A histidine on a helix of IbaG, an acid stress protein from Chlamydiota, sits amid the nonpolar side chains of this site, which extends onto neighboring strands and loops.

The target sequence: MSIILEIKKTLKCALPDSEIYILDPRNDQTHLEAIVISPLFINLSLVKQHRIVMQPLNEHFKEGLHALALKTYTPDEWKKRQKDGD

The starting minibinder, 93 residues long: SKKERKAKRATKELLKSMKKSVKEAMKKVPEKAYDDLEELLDIHGEAFSLALIKMISDGKSAAEVKDSMRAMPKIFRQALEDLIEEERRKANN

Structure prediction before any mutation:
Amino acid sequence: MSIILEIKKTLKCALPDSEIYILDPRNDQTHLEAIVISPLFINLSLVKQHRIVMQPLNEHFKEGLHALALKTYTPDEWKKRQKDGD
Amino acid sequence: SKKERKAKRATKELLKSMKKSVKEAMKKVPEKAYDDLEELLDIHGEAFSLALIKMISDGKSAAEVKDSMRAMPKIFRQALEDLIEEERRKANN
């Protein structure tokens, strides 16, 4: 199983009602970008949102993930971003 | 161990460099958000420290490690930009 699929599995377990997009712009499976959309982020500070995502990924950083750029959204924030043409 | 000391030193240098690179944006952030900024940098810095320890244990070259370190300023800047936007939304409510 690729590291990308493993990361998605880890995040789905931690955030079952989330939408998760993992991008690999270098095509090297080690410098990734993630977009995580979850209703659990509603009324949470950005710091808490990042902690929720990054803490379960620490095992992947120990096992070959080098870097992850992270964007977190509530479902409403994600809808607004898509409307603006992102 | 020598590898662990190398990883800790490299992580400290990375964190120091990143704080310098975000100083200009910090002028736009209310002082109330400085602790949040530091914690965001710590969350992502801790993840990279784990990666550094693994890379060093695997015998990755200095060039490979530096290549991975070059990804971190963009990661921190993006998180800072998101924090600034969060604080802007709070101020407008």

The binder meets the target with its second and third helices, and every substitution is made in the binder. All structures and binding outcomes here are predicted by a computational model, not measured.

The first variant, L to A at position 83 with E to Q at position 86, ranks far worse than the start, which remains the reference. In helix 3, E86 lies against target S45 and L46 and hydrogen-bonds to the L46 backbone, whereas glutamine only grazes the surface. Position 83 hardly reaches the target either way, so the lost anchor may matter, though the substitutions are not separated.

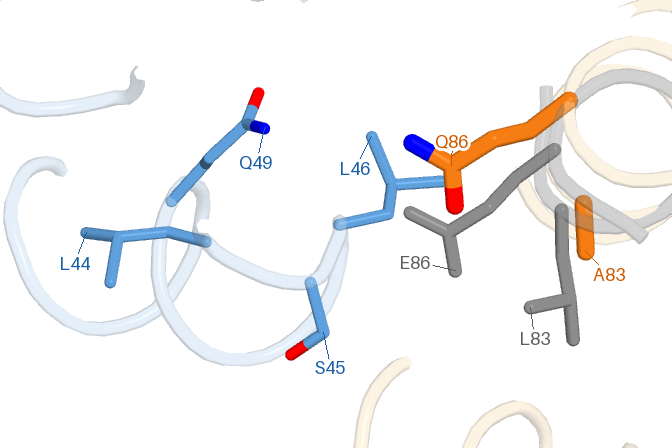
Substitutions E to Q at position 86 and L to A at position 83 near target S45, L46 and Q49, with old side chains gray, new ones orange and target residues blue. In every panel, a dashed line is a polar contact in that particular model; a bond that most other predictions lack is treated as absent in the text.

E to D at position 39 with I to V at position 56 is favored by the calculation and becomes the reference. The contacts do not explain why: the shorter acid gives up a salt bridge to target R51 and packing against V47, while position 56, also in helix 2, makes no lasting contact.

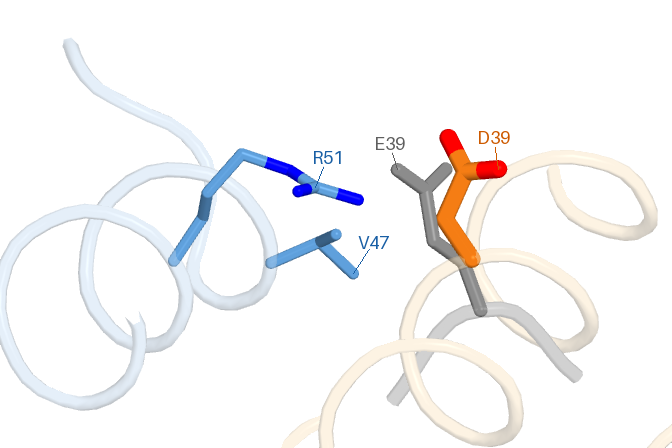
E to D at position 39, beside target V47 and R51.

With E to S at position 46 and D to F at position 82, predicted binding is much weaker. Serine loses a hydrogen bond to target N58, and phenylalanine trades a salt bridge with target K71 for contact with L46. Binder E86 also loses its hold on that leucine, perhaps displaced by the ring.

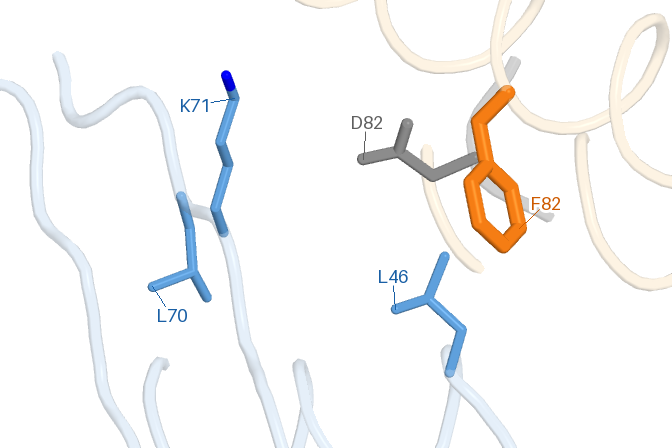
D to F at position 82, with target L46, L70 and K71.

H to Y at position 44 with M to Q at position 72 ranks better, and both are carried forward. Tyrosine keeps the hydrogen bond to target H50 and adds packing against H50 and M54. Glutamine exchanges contact with target A67 for a hydrogen bond to the H66 backbone, while binder F48 settles against target F61 and A67. Fuller coverage of this largely nonpolar surface plausibly explains the gain.

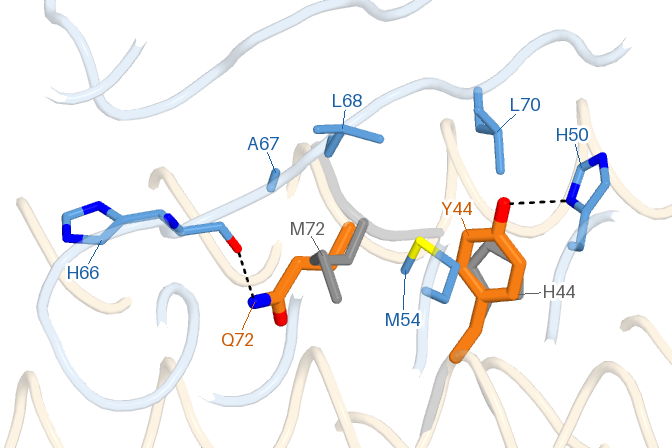
H to Y at position 44 and M to Q at position 72, with target H50, M54, H66 and A67.

F to Y at position 48 with A to S at position 79 ranks about level, so the reference stands. The tyrosine hydroxyl reaches the backbone of target L68, but binder I75 slips off target A67 and L68, possibly cancelling the benefit. Serine, like alanine, only brushes the target.

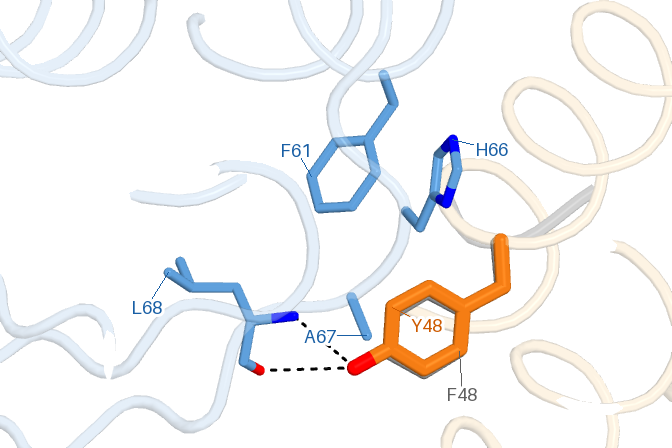
F to Y at position 48, near target F61, A67 and L68.

L to F at position 40 with Q to R at position 72 is disfavored by the calculation. Arginine preserves the bond to the target's H66 backbone, and phenylalanine adds contact with target L46. However, binder Y44 and E86 lose packing and S68 loses its hydrogen bond to target H66, suggesting that the added bulk unsettles the interface.

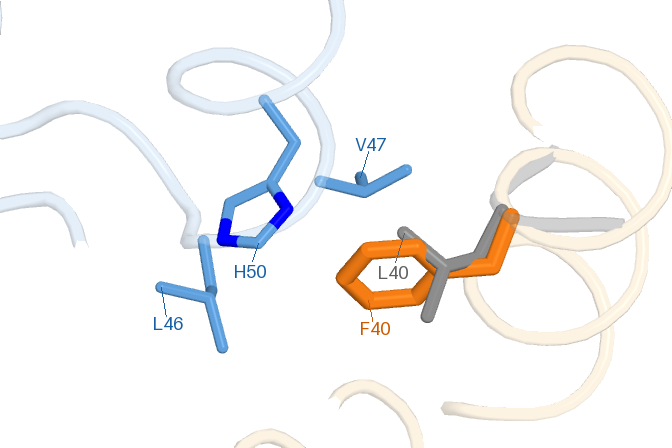
L to F at position 40, beside target L46, V47 and H50.

K to Y at position 8 with G to S at position 45 leaves predicted binding essentially unchanged and is not kept. These positions, in helices 1 and 2, have no persistent target contact before or after.

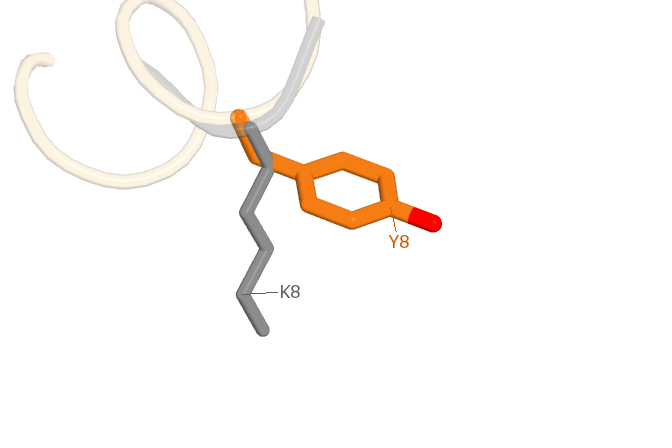
K to Y at position 8, with no target residue near enough to draw.

D to E at position 39 with L to A at position 83 ranks alongside the reference, which stays. In this reference D39 already pairs with target R51, and glutamate's added reach to V47 and K48 brings no net gain. A83 is tolerated here, hinting that Q86 was the greater liability in the first variant.

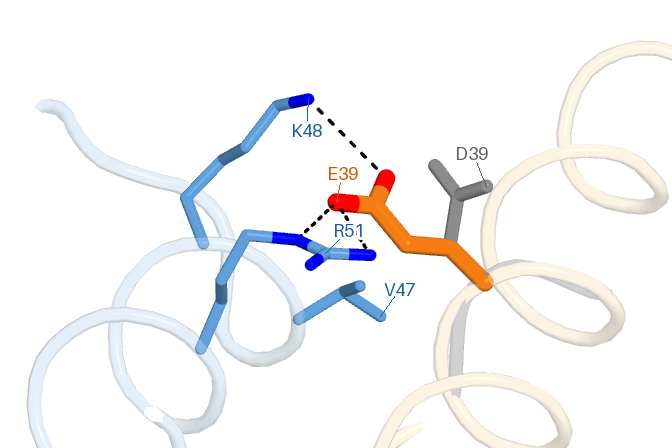
D to E at position 39, with target V47, K48 and R51.

D to N at position 67 with A to I at position 79 is strongly disfavored by the calculation. Neutral asparagine forfeits the salt bridge to target R26. Isoleucine presses on target H50, while binder L40 and Y44 lose their packing there and F48 leaves target F61. Either lost charge or crowding could be responsible.

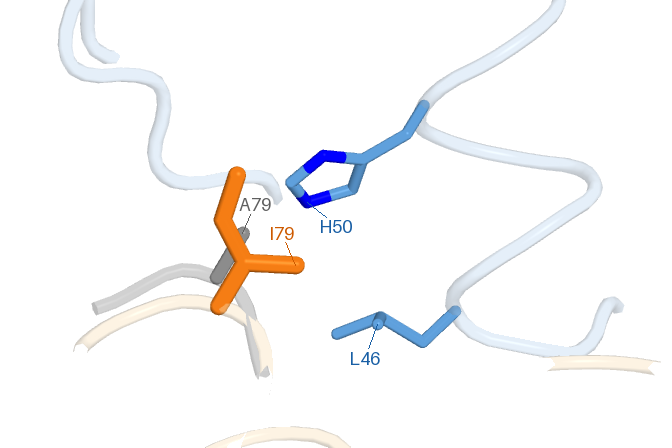
A to I at position 79, near target L46 and H50.

With D to F at position 36 and A to Q at position 47, predicted binding is far weaker. Both larger side chains in helix 2 gain contact, with target S45 and M54 respectively. Yet binder L40 and Y44 again stop packing against target H50, and F48 against target F61, as though the helix can no longer seat closely.

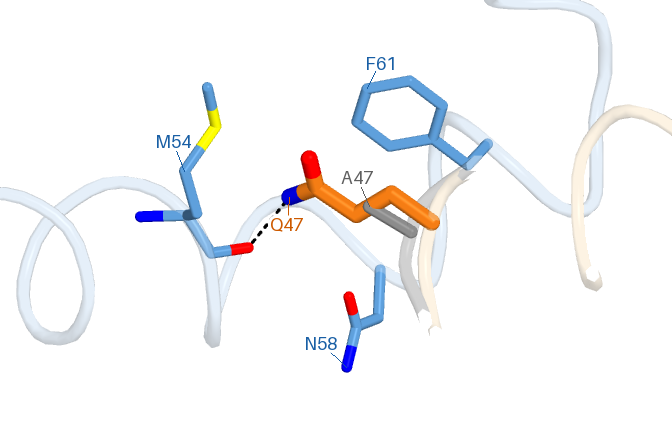
A to Q at position 47, among target M54, N58 and F61.

D to E at position 39 with A to S at position 47 makes no appreciable difference to the ranking and is set aside. Glutamate maintains the bridge to target R51. Serine stays against target F61 and adds a hydrogen bond to N58, so a small polar group appears to fit here.

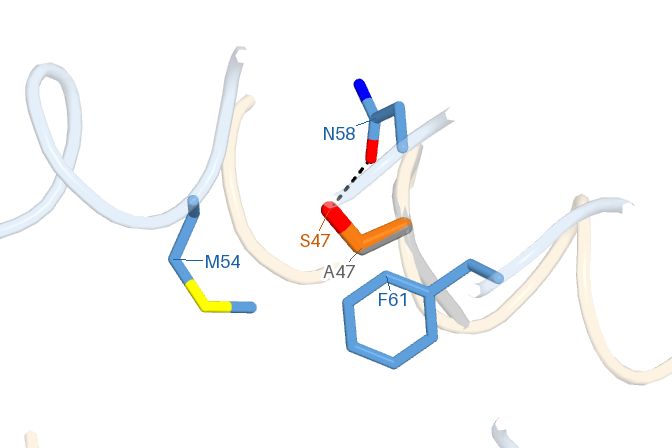
A to S at position 47, among target M54, N58 and F61.

Pairing D to E at position 39 with Q to M at position 72 also ranks about the same, leaving the reference in place. The bridge to target R51 persists, but the bond to the H66 backbone goes, as does binder Y44's packing on target H50. Glutamine thus seems dispensable, pointing tentatively to tyrosine as the source of their earlier joint gain.

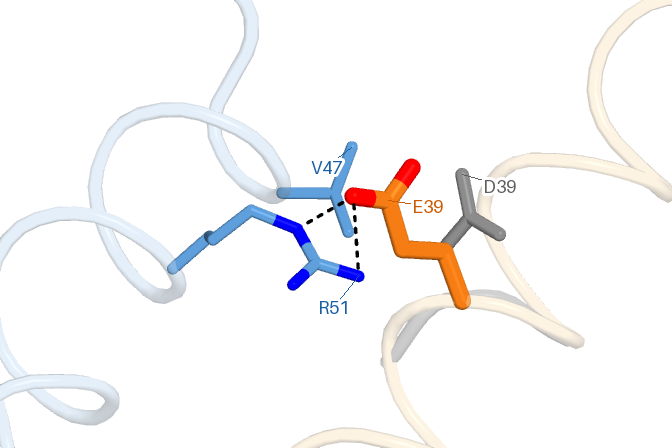
D to E at position 39, beside target V47 and R51.

F to H at position 48 with D to G at position 82 ranks worse. The smaller, more polar ring loses contact with target F61 and A67, while glycine removes the bridge to target K71 and may loosen helix 3. Packing on target H50 and a hydrogen bond to H31 also disappear, so the cost cannot be assigned to one substitution.

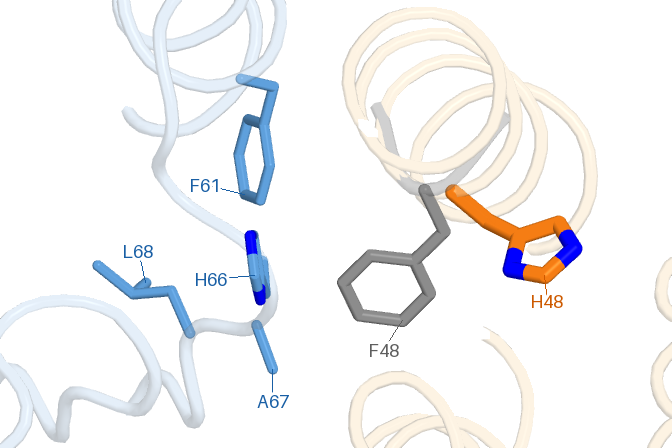
F to H at position 48, near target F61 and A67.

For Y to W at position 44 with E to M at position 86, predicted binding is about equal, and the reference holds. Tryptophan still hydrogen-bonds to target H50 and extends to L68 and L70. Methionine rests on target L46 without the backbone bond. Either a gain offsets a loss, or that bond matters less than the first variant suggests.

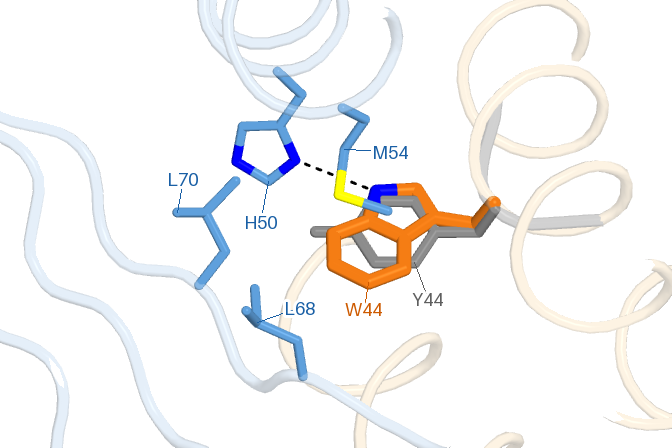
Y to W at position 44, with target H50, M54, L68 and L70.

F to W at position 48 with I to W at position 75 ranks much worse. W75 keeps isoleucine's contacts along target A67 to A69 and spreads to H31 and L32, but W48 loses steady contact altogether. There may be too little room for both indoles near target A67.

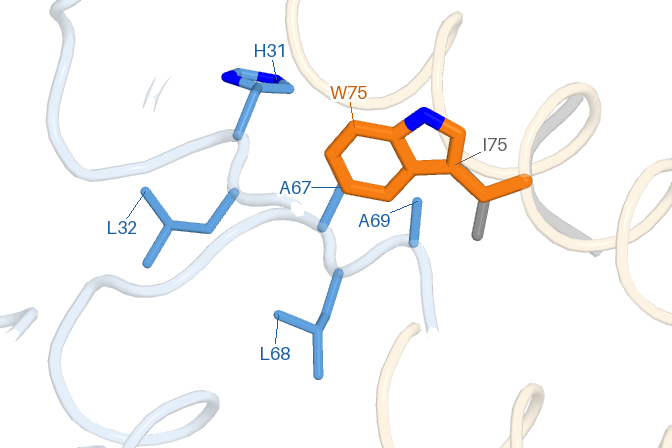
I to W at position 75, with target H31, L32 and A67 to A69.

E to D at position 46 with A to V at position 79 gives weaker predicted binding. Aspartate loses only a glancing contact with target N58. Valine, like isoleucine earlier, meets target H50 as binder L40 and Y44 lose their packing on it, supporting the inference that a branched side chain crowds this spot.

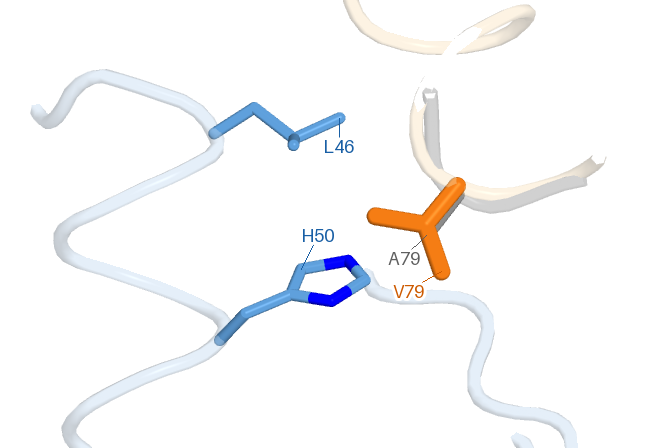
A to V at position 79, near target L46 and H50.

The best design is therefore the fourth variant, carrying D39, Y44, V56 and Q72. It ranks far better than the start, and its interface is predicted with confidence.

Its sequence: SKKERKAKRATKELLKSMKKSVKEAMKKVPEKAYDDLEDLLDIYGEAFSLALIKMVSDGKSAAEVKDSMRAQPKIFRQALEDLIEEERRKANN

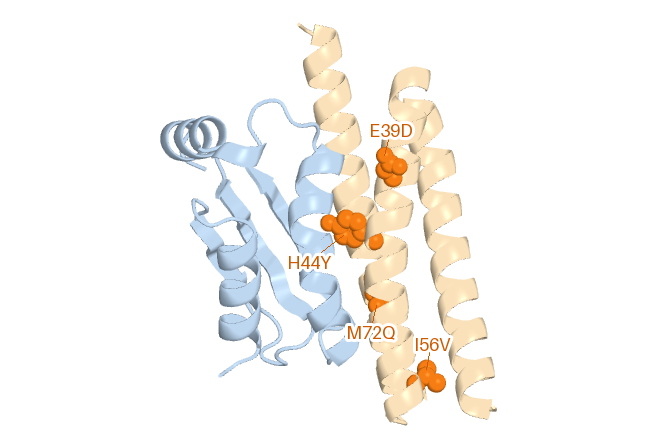
The final complex, with the target pale blue, the binder pale orange and side chains that differ from the start as orange spheres.

The predictions favor a binder that covers the target's H50, M54 and F61 snugly. On helix 2, that means a large hydrogen-bonding aromatic at position 44, tyrosine or perhaps tryptophan, supported by aliphatic L40 and I43, with phenylalanine or tyrosine at 48. On helix 3, I75 lies along the target's strand, and acids at 67 and 82 pair with target R26 and K71. Position 39 accepts either acid opposite target R51, and position 72 either glutamine or methionine.

Because substitutions come in pairs, what to avoid is inferred. The calculations favor keeping binder positions 47 and 79 as small as alanine or serine, and position 86 in contact with target L46. They disfavor variants that remove the acid at 67 or 82, or that introduce bulky rings at 36, 40 or 75, where new contacts come with the loss of existing ones.